# An antibody Fv against 7,8-dihydroneopterin aldolase

The surface covered by this Fv consisted of a short helix, bearing both glutamates and aliphatic side chains, together with neighboring strands and a loop rich in glycine and proline. It belonged to 7,8-dihydroneopterin aldolase from Chitinophagaceae, an enzyme of folate biosynthesis. All structures and effects on binding were computed predictions, not measurements.

Target sequence: MFVIQLNNLEFFAHHGIHEEERILGNSFIVNLSCSLKTYVDGVNKIEETVNYVSVYDIVKKRMAIPTPLLETVAKEIADEIAESDKRIQRIAVSIEKKGPPVAGMQGSVAVQYLKGF

Starting design: VH: QVQLVQSGAEVKKPGASVKVSCKASGYIYTDGLMNWVRQATGQGLEWMGWMSPKSGRIGYAQKFQGRVTMTRNTSISTAYMELSSLRSEDTAVYYCARYYWVETKGGPTLKAVWGQGTTVTVSS VL: QSVLTQPPSVSAAPGQKVTISCSGSSSNIGSLFVYWYQQLPGTAPKLLIYSDDERPSGIPDRFSGSKSGTSATLGITGLQTGDEADYYCGTWDSSLNRAGVFGGGTKLTVL

The predicted pose of the binder on its target:
Amino acid sequence: MFVIQLNNLEFFAHHGIHEEERILGNSFIVNLSCSLKTYVDGVNKIEETVNYVSVYDIVKKRMAIPTPLLETVAKEIADEIAESDKRIQRIAVSIEKKGPPVAGMQGSVAVQYLKGF
Amino acid sequence: QVQLVQSGAEVKKPGASVKVSCKASGYIYTDGLMNWVRQATGQGLEWMGWMSPKSGRIGYAQKFQGRVTMTRNTSISTAYMELSSLRSEDTAVYYCARYYWVETKGGPTLKAVWGQGTTVTVSS
Amino acid sequence: QSVLTQPPSVSAAPGQKVTISCSGSSSNIGSLFVYWYQQLPGTAPKLLIYSDDERPSGIPDRFSGSKSGTSATLGITGLQTGDEADYYCGTWDSSLNRAGVFGGGTKLTVL
């Protein structure tokens, strides 16, 4: 079984429950992994693995739409990736918000959505 | 379309307060974020703070902490900026600016609407 | 002393292109979205560019924005006499508790 990972994808985007977040934006880190239903000994052709360019385009398009809840964004990304390639058995999508608007908090907040586990 | 209409010019003495109003007409008042920006004659723009009409949450520039209060009255679609302990360097045009997202065929786009400005003169 | 640095003036002939730079730091332009404003004489500012390079509806495509590292640039092509104005960059600054900051402004003269 192969797992294809897209690691540390950086986005400036307008997600957040507060109006100021959706107007001013924040930095986000997206991590995701896709597991294939079909097992192959050695992957020799691009059509035998996940097209990570297409997966990235799905992520990029969804991150550009201002959304209150990161849970919604993560779920919709995973659902669209699953629709785009029926060979995908499991998808994990993590969205990390840098510098959350919580007084005194240093660090980040993240959500993770797991599809097919 | 949202339009922002501000209160008229004010002349104040040092130590007084001024309260500038910014009335929104048209669509939904509580959507978006209200900013307040001032500009002294012949000078650049200076950000004073933002206020969410929906929640009443605020974020003030450090320079104005303790002197500025931004409020709203949602029933009449009006935002307010009050500046106290006025000094001659507070003489400026004060603007309100409303930012909000609008859905379009090509996806969401940001709109910004500015009030006409309110001249505040502080003189002894 | 603005947190963001802009040239005080630029000039060019009608039909030409100009760029206006805006220099900041990792706590502002390097981390957060950049906005550009046009202020025609005697009027309120008008938003030209948001989110580094996006145009609001109604802004002609001869206005463009870009960002590299801690610097942002406003580009204006096909200059018209009506483009004479003051231009400001703006952003947020994480080291100032997400306060808004403006550049000092750039006066564009169309000769």

Numbering runs sequentially along each chain. Binder residues are marked VH or VL, and all others belong to the target.

## The heavy chain and the helix

Replacing VH Trp101 with Val made predicted affinity fall sharply from that of the starting design, the first baseline. The tryptophan, in CDR-H3, had rested against His14 and Pro66 and hydrogen-bonded to the backbone of Arg22. Valine has neither the reach nor the side-chain donor for that role, a plausible cause, although the variant could not be placed reliably on the target.

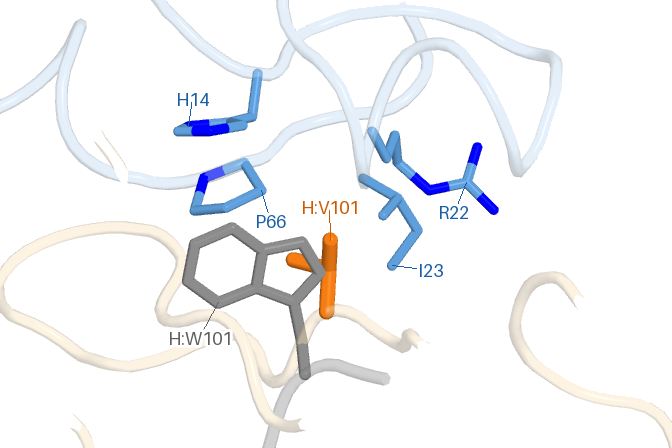
VH Trp101 (gray) to Val (orange), laid onto the earlier pose, with target His14, Arg22, Ile23 and Pro66 in blue. In every panel, a dashed line is a polar contact in that particular model; the text counts only contacts that most of the models share.

VH Arg57 to Trp underperformed in silico. This CDR-H2 arginine had lain against His18 and formed a salt bridge with Glu20. No dependable pose emerged, but a neutral indole cannot pair charges with a glutamate, which suggested that bulk was no substitute.

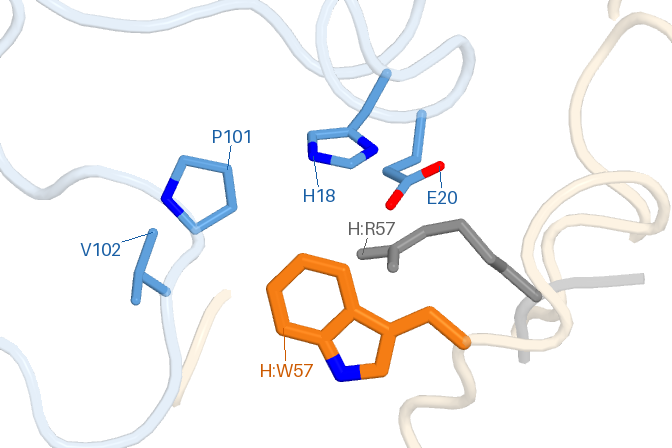
VH Arg57 to Trp, with target His18, Glu20, Pro101 and Val102.

A variant combining VH Gly32 to Lys, VH Trp50 to Lys, VL Ser31 to Leu and VL Arg98 to Gly was strongly disfavored by the calculation. In the baseline, VH Trp50 covered Glu20, the backbones of VH Gly32 and VL Ser31 bonded to Glu19 and Ser27 respectively, and VL Arg98 bonded to Asn26. With four contacting residues changed and the new pose uncertain, no single cause could be identified.

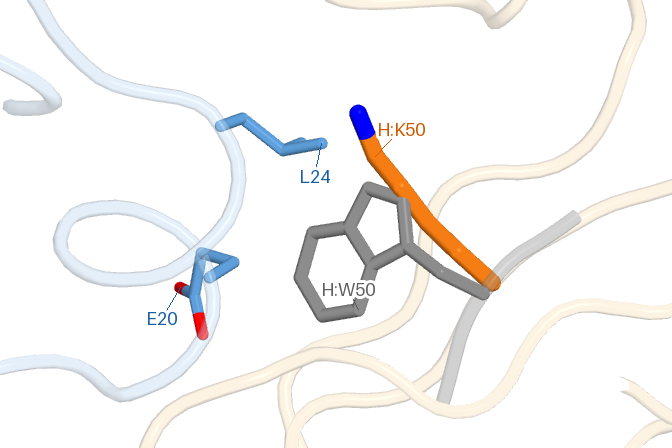
VH Trp50 to Lys, laid onto the earlier pose, with target Glu20 and Leu24.

With VH Leu110 to Met, the modelled interaction got stronger, and this variant became the baseline. The CDR-H3 leucine had only grazed Ile23, whereas methionine packed against it. The longer, unbranched side chain probably reached this hydrophobic part of the helix more easily.

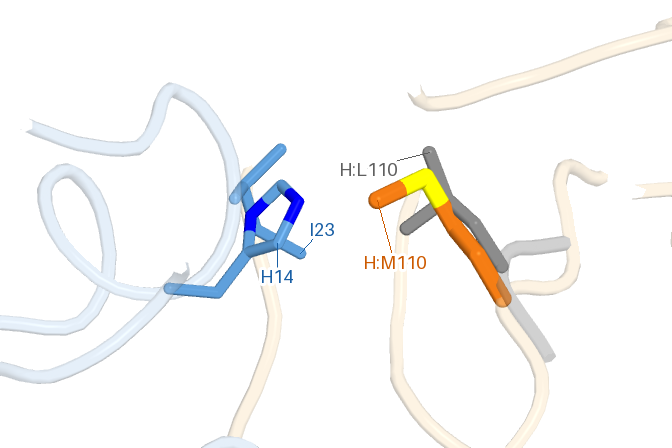
VH Leu110 to Met, with target His14 and Ile23.

## Aromatic contacts and CDR-L3

Predicted affinity dropped steeply with VH Thr30 to Tyr, VH Trp50 to Ile and VL Phe33 to Tyr. The threonine had merely brushed Glu19, but the tryptophan had covered Glu20 and Leu24, and the phenylalanine had met Phe12, Ala13, His14 and Gly25. Shrinking one aromatic residue and adding a hydroxyl to the other may have spoiled their fit, though there was no trustworthy pose to check.

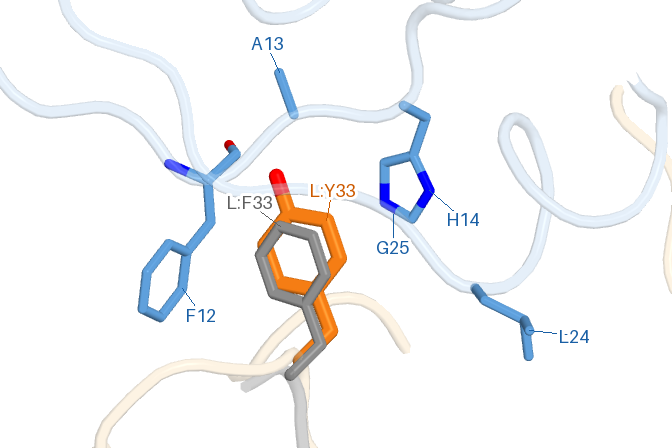
VL Phe33 to Tyr, laid onto the earlier pose, with target Phe12, Ala13, His14, Leu24 and Gly25.

Together, VH Gly32 to Tyr, VH Trp101 to Gln, VL Trp92 to Met and VL Arg98 to Phe were expected to reduce affinity greatly. They removed two indoles, one on His14 and Pro66 and one on Leu24, along with an arginine that bonded to Asn26 and the Gly25 backbone. Lost aromatic packing was a reasonable suspect, but the binding mode was again unresolved.

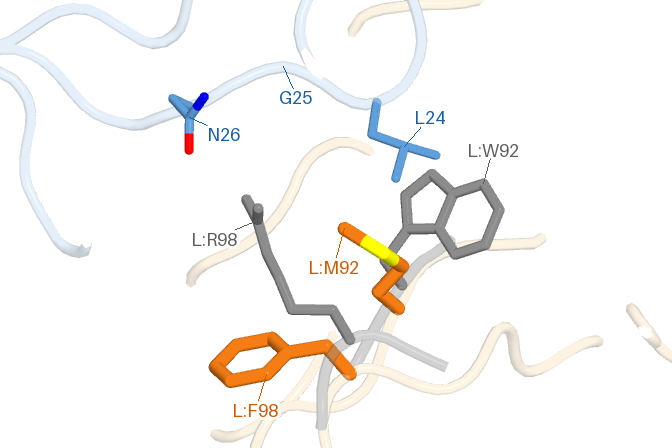
VL Arg98 to Phe and VL Trp92 to Met, laid onto the earlier pose, with target Leu24, Gly25 and Asn26.

VL Ser94 to Thr left predicted affinity essentially unchanged and was not kept. Neither residue made a lasting contact from this CDR-L3 position, so the added methyl group apparently had nothing to engage.

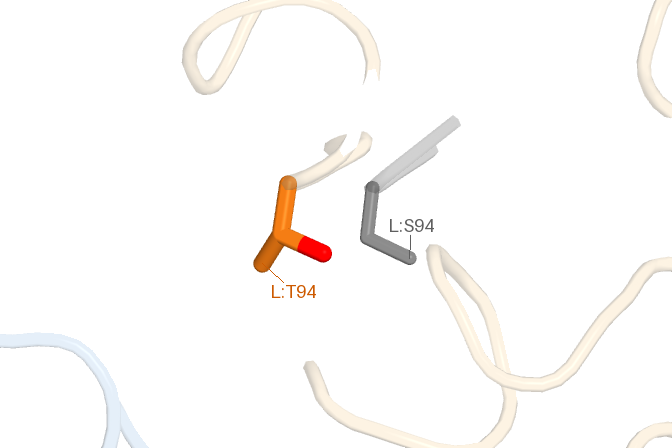
VL Ser94 to Thr, with no target residue near enough to be drawn.

## Around Glu19 and Glu20

The calculation disfavored the combination of VH Thr30 to Ile, VH Arg57 to Gly and VL Leu32 to Ile. VL Ile32 gained packing on Phe12, while VH Ile30 found no stable partner. Glycine gave up the arginine's contacts with His18 and Glu20, and the hydrogen bond from VH Ser52 to Glu19 also disappeared. As with tryptophan at VH position 57, the missing salt bridge was a likely contributor.

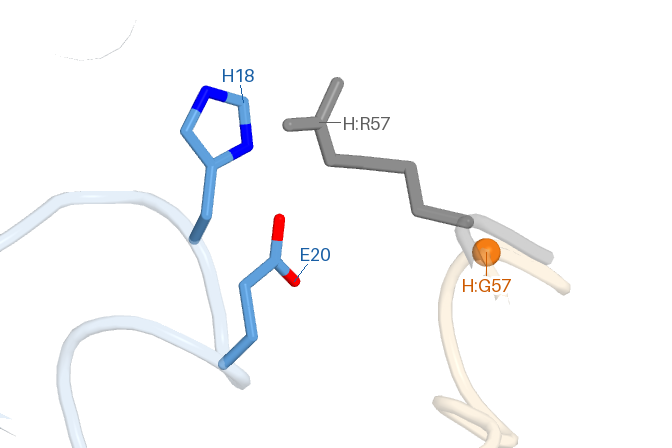
VH Arg57 to Gly, with target His18 and Glu20.

VH Thr30 to Gln, VH Asp31 to Glu, VH Pro53 to Glu and VL Ser51 to Tyr weakened the modelled interaction. VH Glu31 kept a salt bridge with Arg22 but stayed near Glu19, and VH Glu53 brought another carboxylate there, perhaps adding repulsion. VL Tyr51 exchanged a hydrogen bond to His14 for packing. The light chain gained contacts elsewhere, while the heavy chain lost some with Glu19, Ile23 and Pro66.

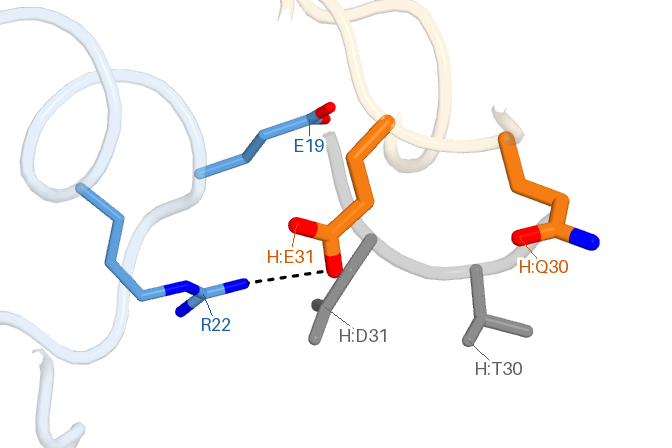
VH Asp31 to Glu and VH Thr30 to Gln, with target Glu19 and Arg22.

A variant carrying VH Ser52 to Ala, VH Tyr99 to Phe and VL Leu32 to Met outperformed the baseline in silico and succeeded it. Alanine packed against Glu19 where serine had hydrogen-bonded, and VH Ser55 took over the bonding. VH Asp31 no longer held its like charge close to that glutamate. VH Phe99 preserved the contact with Ile23, and VL Met32 lightly touched Leu24 and Gly25. A better setting for Glu19 may have outweighed losses such as the bond from VL Arg98 to Asn26, but no replacement was tested alone.

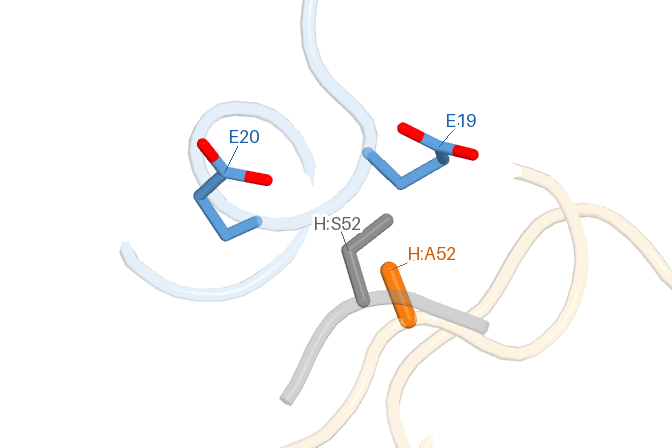
VH Ser52 to Ala, with target Glu19 and Glu20.

## The light chain between helix and loop

Predicted affinity rose with VH Gly32 to Ala, VL Trp92 to Tyr, VL Ser94 to Thr and VL Arg98 to Phe, and all four were carried forward. In a shifted pose, VL Phe98 lay against Glu20, Glu21, Leu24 and Pro101, spanning helix and loop where arginine had reached Leu24 and Gly25. VL Thr94 bonded to the Gly99 backbone, VL Tyr92 kept a ring on Leu24, and VH Ala32 skimmed Ile23. VH Pro53 gained packing on the helix, while CDR-H3 lost contacts and VH Asp31 lost its salt bridge.

Context appeared to matter, since VL Thr94 had made no evident difference alone and VL Phe98 had been part of a strongly disfavored variant.

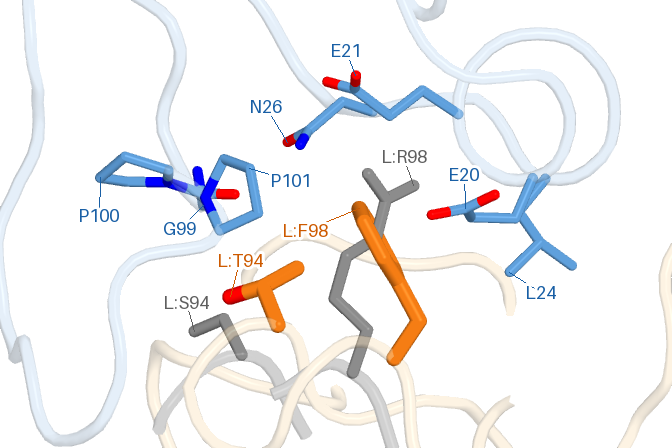
VL Arg98 to Phe and VL Ser94 to Thr, with the old binder laid onto the new pose near target Glu20, Glu21, Leu24, Gly99 and Pro101.

The modelled interaction became much weaker with VH Arg57 to Ser, VL Gly30 to Glu and VL Thr94 to Arg. Serine scarcely reached Glu20, so the salt bridge was gone. VL Glu30 packed against Lys98, and VL Arg94 retained the Gly99 bond but put a positive charge near Lys97. Removing an attraction while adding a repulsion could explain the result, as could the loss of a backbone bond between VL Ser95 and Gly104.

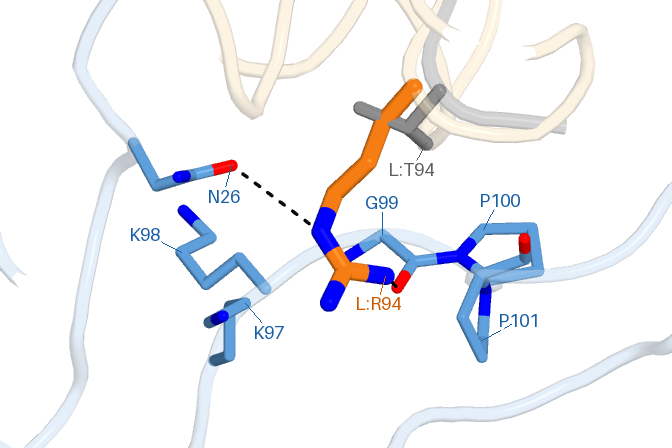
VL Thr94 to Arg, with target Asn26 and Lys97 through Pro101.

VL Ser31 to Arg, VL Phe33 to Tyr and VL Tyr92 to Ser were jointly expected to reduce affinity. The arginine kept only one of two bonds to target Ser27, the tyrosine still met Phe12, and the small VL Ser92 largely vacated Leu24. CDR-L3 also lost its bonds to the backbones of Gly99 and Gly104, suggesting a looser hold on both helix and loop.

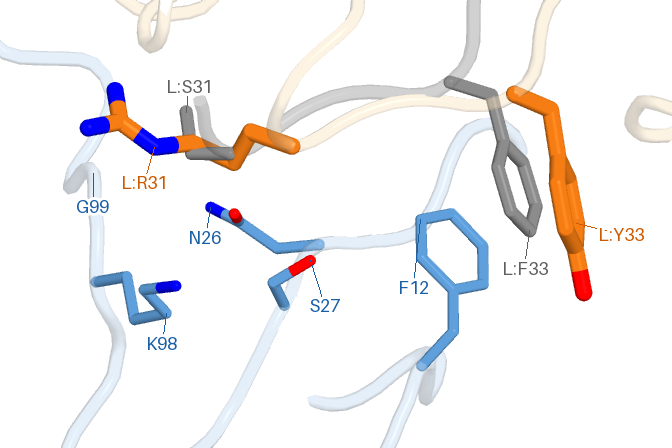
VL Ser31 to Arg and VL Phe33 to Tyr, with target Phe12, Asn26, Ser27, Lys98 and Gly99.

A variant with VH Leu33 to Tyr, VH Pro53 to Lys and VL Thr94 to Tyr underperformed by a wide margin in silico. The pose moved, and VL Tyr94 engaged Pro101 and Val102 in place of Gly99. VH Tyr33 remained on Ile23 and Leu24, but lysine abandoned the proline's contacts with Glu19 and Ile23, and its neighbors VH Ala52 and VH Lys54 released Glu19. The new contacts apparently did not repay this disruption of CDR-H2.

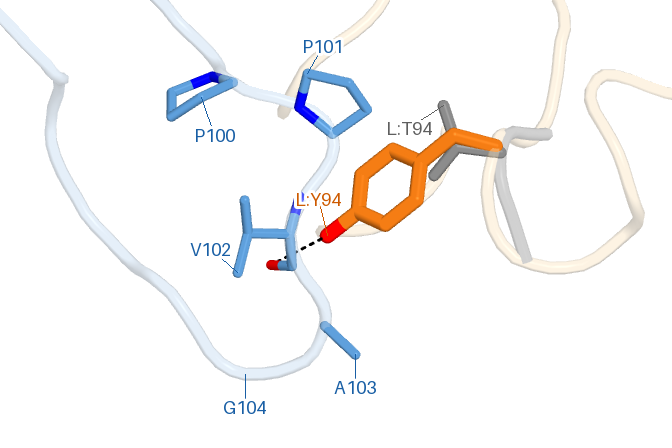
VL Thr94 to Tyr, with the old binder laid onto the new pose beside target Pro100 through Gly104.

VH Ala32 to Leu, VH Trp50 to Tyr, VL Ser26 to Lys and VL Phe33 to Tyr produced a large fall in predicted affinity. Each position kept its partner: Ile23, Glu20, Gln106 (now through its backbone) and Phe12, respectively. Elsewhere, only the packing of VL Met32 on Asn26 was lost, so the contacts did not explain a drop of this size.

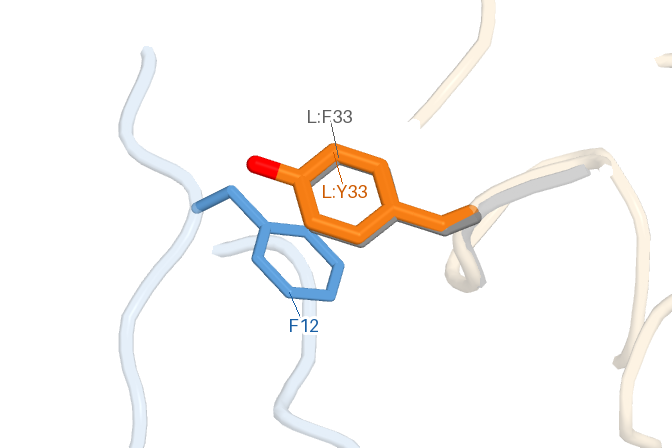
VL Phe33 to Tyr, with target Phe12.

## The interface as a whole

The best design carried Ala32, Ala52, Phe99 and Met110 in VH, and Met32, Tyr92, Thr94 and Phe98 in VL. It far outperformed the starting design in silico, and its interface was predicted with confidence.

Final design: VH: QVQLVQSGAEVKKPGASVKVSCKASGYIYTDALMNWVRQATGQGLEWMGWMAPKSGRIGYAQKFQGRVTMTRNTSISTAYMELSSLRSEDTAVYYCARFYWVETKGGPTMKAVWGQGTTVTVSS VL: QSVLTQPPSVSAAPGQKVTISCSGSSSNIGSMFVYWYQQLPGTAPKLLIYSDDERPSGIPDRFSGSKSGTSATLGITGLQTGDEADYYCGTYDTSLNFAGVFGGGTKLTVL

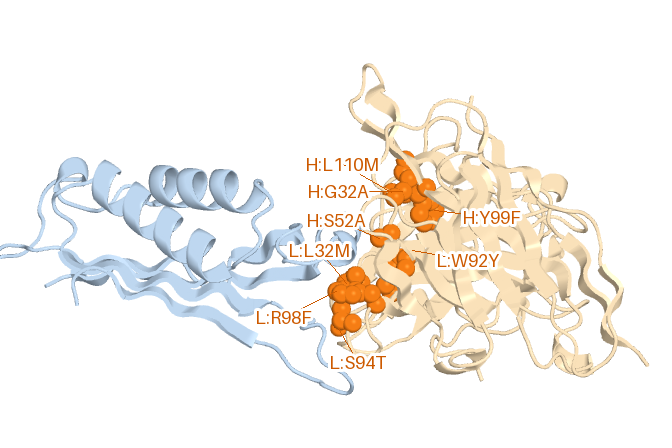
The final complex, with the target pale blue, the binder pale orange and side chains that differ from the start as orange spheres.

On the acidic part of the helix, the predictions favored a positive charge at VH Arg57 and a broad ring at VH Trp50 against Glu20. Glu19 was held by the compact VH Ala52 and VH Pro53 and by hydrogen bonds from VH Ser55 and the VH Lys54 backbone. The patch formed by Ile23 and Leu24 suited aliphatic or aromatic partners: VH Leu33, VL Met32, VL Tyr92 and VL Phe98. Beyond the helix, VL Phe33 covered Phe12, while small polar residues at VL positions 26, 27, 31, 94 and 95 bonded to the strand and loop, often through backbone groups.

The predictions argued against removing VH Arg57, shrinking VH Trp101 in the starting pose, or bringing like charges toward Glu19 or Lys97. Variants that replaced VH Trp50, removed the ring at VL position 92, or placed tyrosine at VL position 33 or a bulky residue at VL position 94 were also disfavored. Of these cautions, only those for VH Arg57 and VH Trp101 had support from single replacements.